The target is serine/threonine-protein kinase B from Clostridium.

Target sequence: MVELSKILRPKLGKLLQNDNINHELINERYLANTLIQNINLDCINEEKIEIRECHFVNVTFNECSFKNVDFLDVVFENCDLSNLDFSEGSIHRVEFKACKLIGTNFSEGNLQNVLFEETLGRYLNFGYSKMKNVNFKQCNIQGSIFLGCDLKNVGFKGCDISNSEFTNTPLKTIDFSDSDISQVILTGTELKGAIVSPMQALDLARLLGVVIK

Starting binder sequence: NKEEIKKRIKKLKRQIYVYEIYIRILVKVVKEGGTEEDVKTLKIYKEKLEETIIELIEVEKLL

Modelled complex:
């Protein structure tokens, strides 16, 4: 059984309601100390939005893009963030709990102290990202891209990572033994120092062309 | 300046490569009985690829 490293959690102070969420995001590109719940946010396309000390609960983002987002101390709970563009973002002390992140783009981002928990994240894009102290707990992240990443203290517990791309991402010290890594794509050298079960080693041998009967 | 343009070209090329990987994966998933959501995701990445290729061409003209 995999035990995840402790990571820093979001630090939330007093949270207030705000009836002008769209205005804050579109006109000010800044939102702080706010509880946002039970709403839909549609067609917001803004770069470099800062969000600090916020808790989103049961929020759906439709056709939104937040390139270069700056998150600090944020919790997303029961949110649909599918197809959102957070590329080149700075994401620090953030939790995604029971969220939909299908096709969500974190590429070329910097993620530090991030938890993904009980989250449906098929086709997540982390390509060329840097991750430090990031945990995935009980997530479905099938077909996700971890191409060319820099991973430091990244953990997976009870996750479906099948069909995911790890090319050019060193996996030293990462324990996959509690997660499904069938049909992952990599060249082989990434596996130096990775921790796997005997059955997972068998699946990975297919990378080298071993015929298994 | 030229250094910033070169950095932008590199990023655009990386994005294109990633979108091509997604399209390959999703084409397989859809062909093997993918969901309506998988089909929608594939369409989104095809559009993103096209847009990014166009942007790359325009940025390369600045060199």
């Amino acid at each position: 059984m995999v035990e995840l490293s402790k990571i820093l959690r979001p630090k939330l102070g007093k949270l207030l309601q705000n009836d002008n969420i769209n205005h804050e995001l579109i006109n000010e590109r800044y939102l702080a100390n706010t509880l946002i719940q039970n709403i839909n946010l549609d067609c917001i396309n803004e770069e470099k939005i800062e969000i600090r000390e916020c808790h989103f609960v049961n929020v759906t983002f439709n056709e939104c893009s937040f390139k270069n987002v700056d998150f600090l101390d944020v919790v997303f709970e029961n949110c649909d963030l599918s197809n959102l563009d957070f590329s080149e973002g700075s994401i620090h002390r953030v939790e995604f709990k029971a969220c939909k992140l299908i096709g969500t783009n974190f590429s070329e981002g910097n993620l530090q102290n991030v938890l993904f928990e009980e989250t449906l994240g098929r086709y997540l894009n982390f390509g060329y990202s840097k991750m430090k102290n990031v945990n995935f707990k009980q997530c479905n992240i099938q077909g996700s891209i971890f191409l060319g990443c820099d991973l430091k203290n990244v953990g997976f517990k009870g996750c479906d990572i099948s069909n995911s791309e790890f090319t050019n991402t060193p996996l030293k010290t990462i324990d996959f033994s509690d997660s499904d890594i069938s049909q992952v794509i990599l060249t082989g050298t990434e596996l130096k120092g990775a921790i796997v079960s005997p059955m997972q080693a068998l699946d990975l041998a297919r990378l080298l062309g071993v015929v298994i009967k | 300046n030229k250094e910033e343009i070169k950095k932008r070209i590199k990023k655009l090329k990386r994005q294109i490569y990633v979108y091509e990987i997604y399209i390959r994966i999703l084409v397989k998933v859809v062909k093997e009985g993918g969901t309506e959501e998988d089909v929608k995701t594939l369409k989104i990445y095809k559009e993103k690829l096209e847009e990014t290729i166009i942007e790359l061409i325009e940025v390369e003209k600045l060199l």

All structures and binding outcomes here are computed predictions, not measurements.

## Mutant 1: T to Q at position 41

Following the change of T to Q at position 41, the binder is predicted to bind far more tightly than the starting design. The start has no reliably placed complex, so there are no old contacts to compare. Q41, on the binder's second helix, hydrogen bonds to target N83 and packs against target I102 and Y123. Its longer side chain and terminal amide plausibly provide an anchor that threonine cannot. This mutant becomes the current lead.

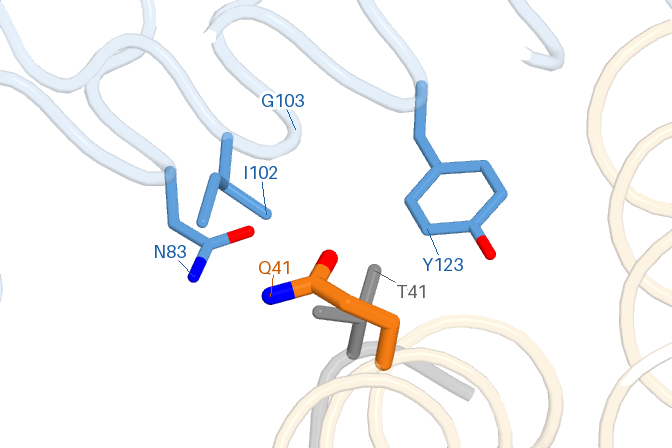
T to Q at position 41, with the old side chain in gray, the new one in orange, and target N83, I102, G103 and Y123 in blue. Throughout, dashed lines are the polar contacts of just the one model drawn; a bond that most other predictions lack is treated as absent in the text.

## Mutant 2: D to P at position 38

Scoring D to P at position 38 suggests essentially unchanged binding. D38, on the second helix, forms a salt bridge with target R122 and a hydrogen bond to target Y123, whereas proline only grazes Y123. Binder E37 takes over the bridge to R122, which may offset the loss. The current lead keeps D38.

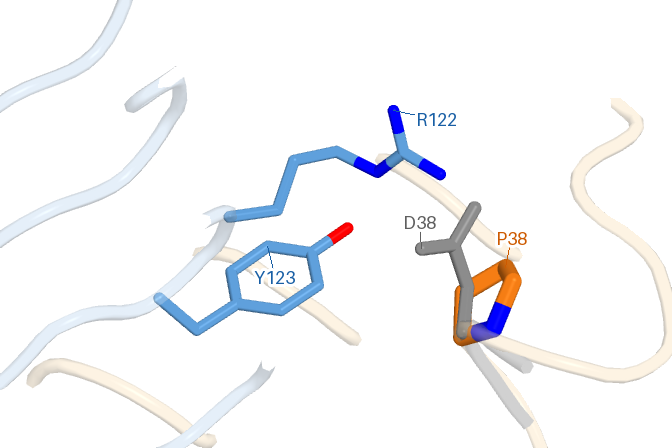
D to P at position 38, beside target R122 and Y123.

## Mutant 3: R to A at position 14

With R changed to A at position 14, predicted binding is weaker than for the current lead. Both residues rest against target Y128 from the first helix, and binder I25 gains a contact with target G143. These contacts do not explain the decline. R14 stays.

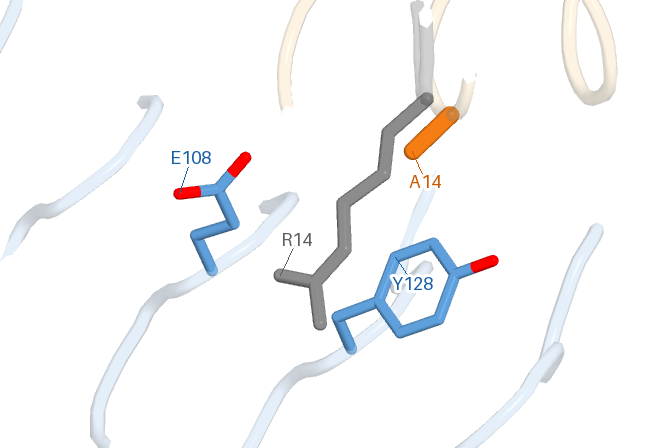
R to A at position 14, with target E108 and Y128.

## Mutant 4: Q to L at position 41

After Q to L at position 41, the binder is expected to bind far less tightly. Leucine still touches target Y123 but gives up the hydrogen bond to target N83 and the packing on target I102. Those losses seem to outweigh a new contact between binder I25 and target G143. The change is dropped.

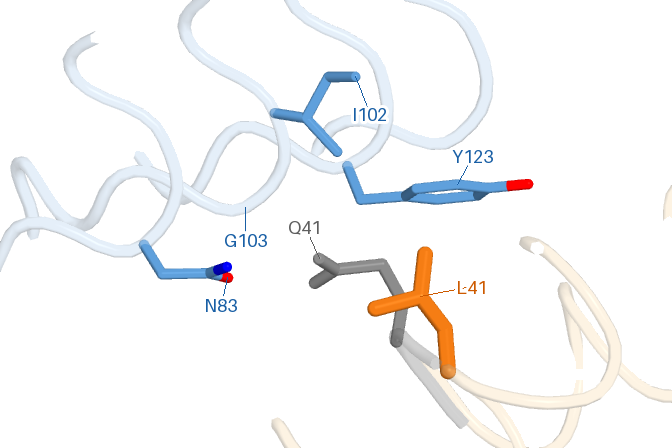
Q to L at position 41, among target N83, I102, G103 and Y123.

## Mutant 5: D to Y at position 38

Modelling D to Y at position 38 suggests much poorer binding. Aspartate engages target R122 and Y123, but with tyrosine the binder can no longer be placed reliably. Since proline is tolerated here, the bulky ring is a likelier cause than the missing charge alone. D38 stays.

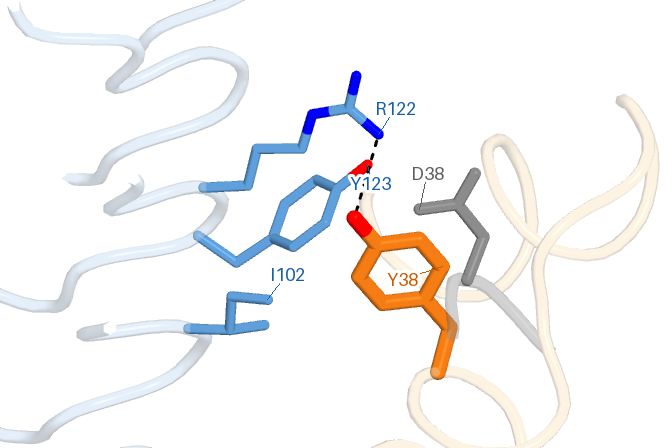
D to Y at position 38, with target I102, R122 and Y123.

## Mutant 6: R to M at position 14

With R changed to M at position 14, computed binding is weaker than for the current lead. Methionine lies against target Y128 as arginine does, and binder I25 again picks up target G143. A long neutral side chain falls short just as alanine does, hinting that charge matters, though the contacts here do not show why. The change is not kept.

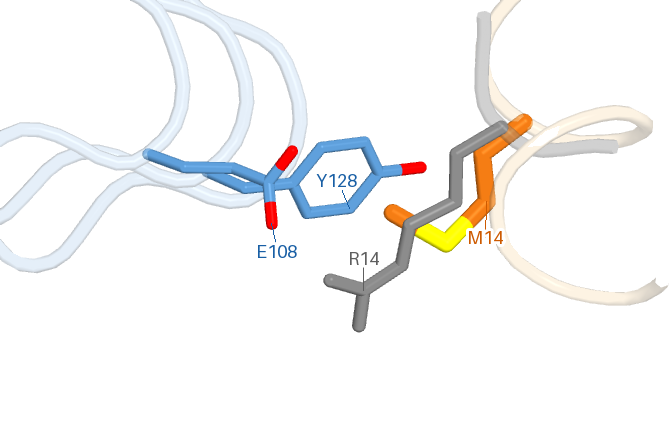
R to M at position 14, near target E108 and Y128.

## Mutant 7: V to I at position 18

Following V to I at position 18, the binder is predicted to hold the target more tightly. On the first helix, valine packs against target I145, while isoleucine keeps that contact and also reaches target Y128. The extra carbon probably fills the space between these side chains more fully. This mutant becomes the current lead, carrying I18 and Q41.

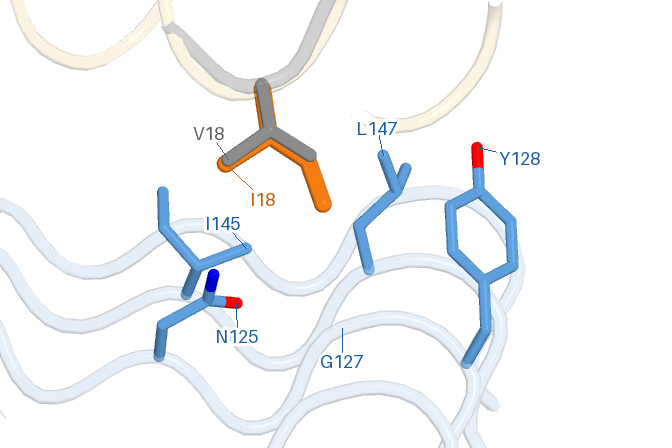
V to I at position 18, with target N125, G127, Y128, I145 and L147.

## Mutant 8: Y to L at position 22

Scoring Y to L at position 22 suggests much better binding. The first-helix tyrosine hydrogen bonds to the target backbone at Y123, L124 and N125, and packs against target Y123, N125 and I145. Leucine retains only the packing with Y123 and I145.

The gains appear on the binder's second helix: E37 forms a salt bridge with target K100, I44 meets target N83, and Y45 hydrogen bonds to the backbone of target G103. The smaller side chain may let the whole binder settle more favorably, more than repaying the lost hydrogen bonds. L22 joins I18 and Q41 in the current lead.

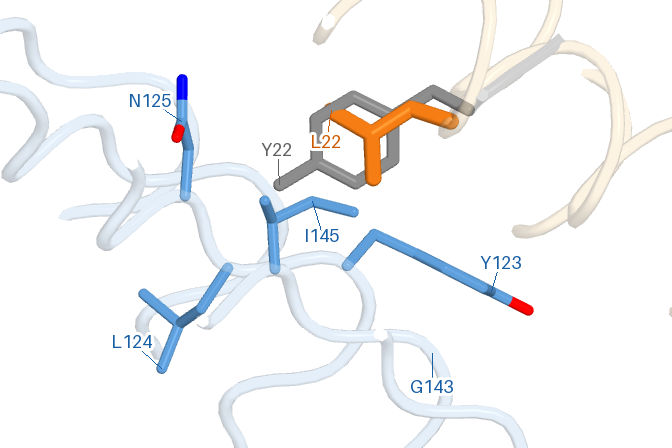
Y to L at position 22, with target Y123, L124, N125, G143 and I145.

## Mutant 9: I to T at position 21

With I changed to T at position 21, modelled binding is weaker than for the current lead. Isoleucine, on the first helix, spans target I145 and E165, while threonine touches only I145. The smaller, more polar residue likely covers this surface less well. I21 stays.

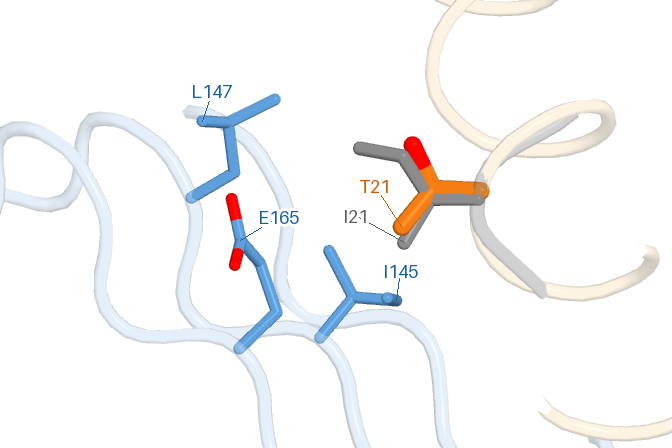
I to T at position 21, beside target I145, L147 and E165.

## Mutant 10: Q to V at position 41

After Q to V at position 41, the binder is expected to bind far less tightly. Valine keeps the contact with target Y123 but loses those with target N83 and I102. Binder L22 gains packing on target N125 as binder I18 loses it, binder I25 leaves target I185, and binder Y45 loses its hydrogen bond to the target Y123 backbone. A short, branched, nonpolar residue here appears to disturb how both helices sit. The current lead keeps Q41.

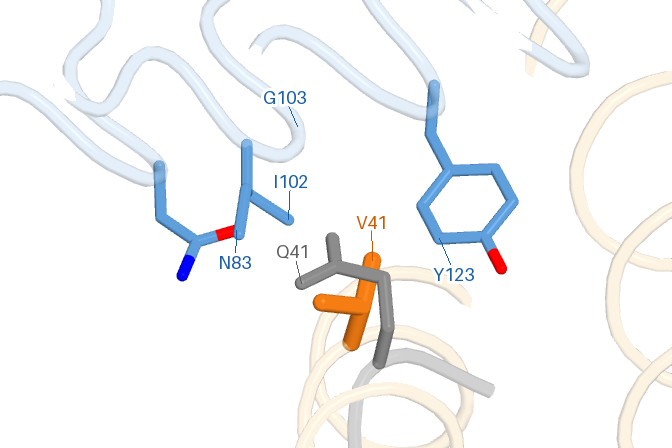
Q to V at position 41, with target N83, I102, G103 and Y123.

## Mutant 11: Q to S at position 41

Modelling Q to S at position 41 suggests poorer binding. Serine lacks glutamine's hydrogen bond to target N83 and only brushes target I102 and Y123. Binder Y45 also loses its bond to the target Y123 backbone. Polarity alone seems insufficient without the length to reach N83. The change is dropped.

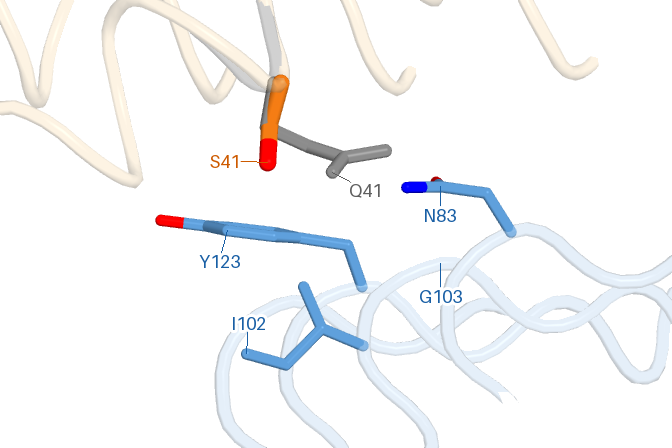
Q to S at position 41, near target N83, I102, G103 and Y123.

## Mutant 12: R to T at position 14

With R changed to T at position 14, predicted binding is weaker than for the current lead. In this lead, R14 forms a salt bridge with target E108 besides leaning on target Y128, and threonine keeps only the Y128 contact. A preference for positive charge near E108 would fit the alanine and methionine results too, although the earlier lead shows no such bridge. R14 stays.

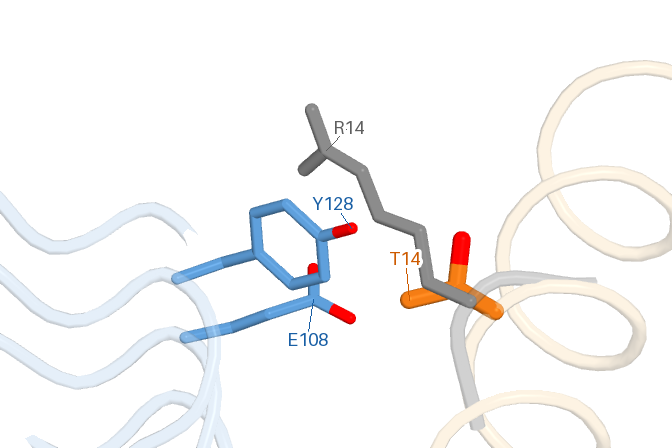
R to T at position 14, with target E108 and Y128.

## Mutant 13: E to W at position 37

Following E to W at position 37, the binder is predicted to bind less tightly. Tryptophan keeps glutamate's contact with target I102 and adds target Y123, but forfeits the salt bridge to target K100. Packing also disappears between binder I25 and target I185, binder D38 and target Y123, and binder Q41 and target I102. The lost charge and crowding by the large ring may both contribute. The current lead keeps E37.

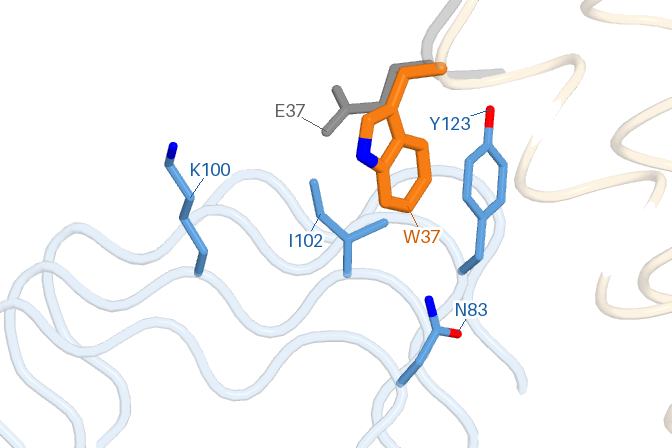
E to W at position 37, among target N83, K100, I102 and Y123.

## Mutant 14: D to W at position 38

Scoring D to W at position 38 suggests much poorer binding. Like aspartate, tryptophan hydrogen bonds to and packs against target Y123, but it has no salt bridge to target R122. Binder E37 switches from target K100 to R122, and binder Q41 loses contact with target I102. Together with the tyrosine and proline results, this points to limited room for an aromatic ring. The change is not kept.

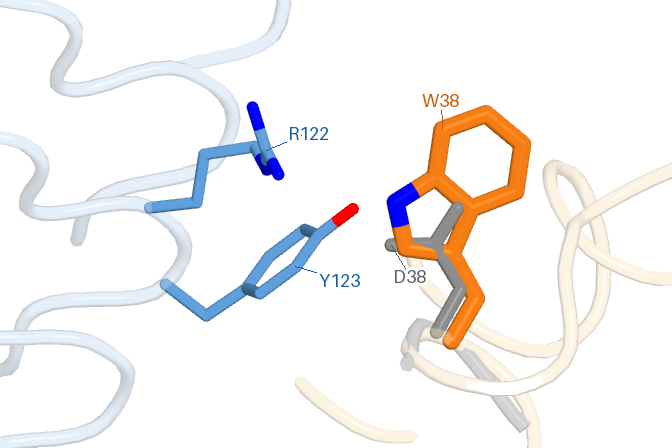
D to W at position 38, beside target R122 and Y123.

## Mutant 15: Q to L at position 41

With Q changed to L at position 41, now alongside I18 and L22, computed binding is weaker than for the current lead. Leucine again holds on to target Y123 while losing target N83 and I102. Binder I44 also leaves N83, and binder Y45 loses its hydrogen bonds to the target backbone at G103 and Y123. The penalty is milder than in mutant 4, perhaps because the improved first helix cushions it. Q41 stays.

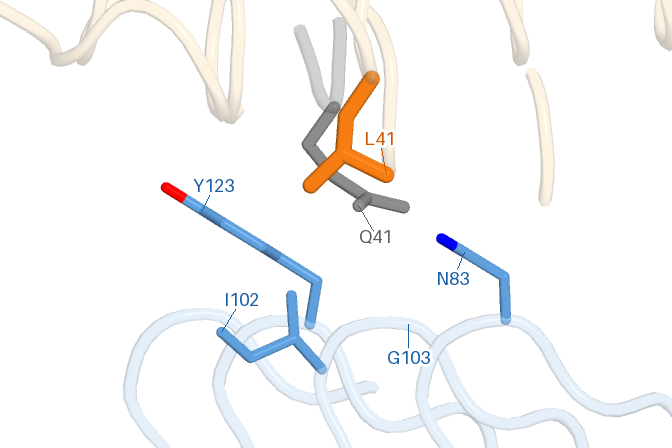
Q to L at position 41, with target N83, I102, G103 and Y123.

## The best design and what the target favors

The best design overall is mutant 8, which combines T to Q at position 41, V to I at position 18 and Y to L at position 22. It has a confidently modelled interface and is predicted to bind far better than the start.

Final binder sequence: NKEEIKKRIKKLKRQIYIYEILIRILVKVVKEGGTEEDVKQLKIYKEKLEETIIELIEVEKLL

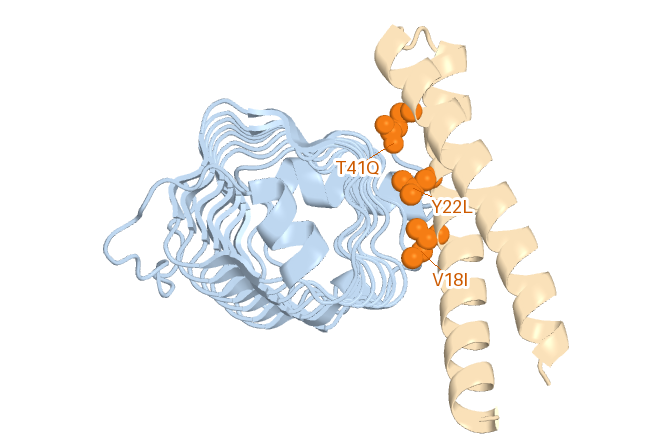
The whole final complex, with the target in pale blue, the binder in pale orange, and the side chains that differ from the start as orange spheres.

The predictions favor a binder that lays two helices across the target's loops, surrounding target Y123. On the first helix, they favor aliphatic side chains around target I145: isoleucine over valine at position 18, isoleucine over threonine at 21, and leucine over tyrosine at 22. Arginine is preferred at position 14, beside target E108 and Y128. Binder K11, Y17, I25 and L26 extend this face, though no mutant tests them.

On the second helix, the predictions favor well-placed polar groups. Chief among them is glutamine at position 41, which reaches target N83 while packing against target I102 and Y123. Acidic residues at positions 37 and 38 pair with target K100 and R122, although proline is tolerated at 38 in an earlier lead. Binder I44 and Y45, also untested, add packing and hydrogen bonds to the target backbone, respectively.

The changes to avoid, by these predictions, are large aromatic residues at positions 22, 37 and 38, short or nonpolar replacements for Q41, and neutral replacements for R14.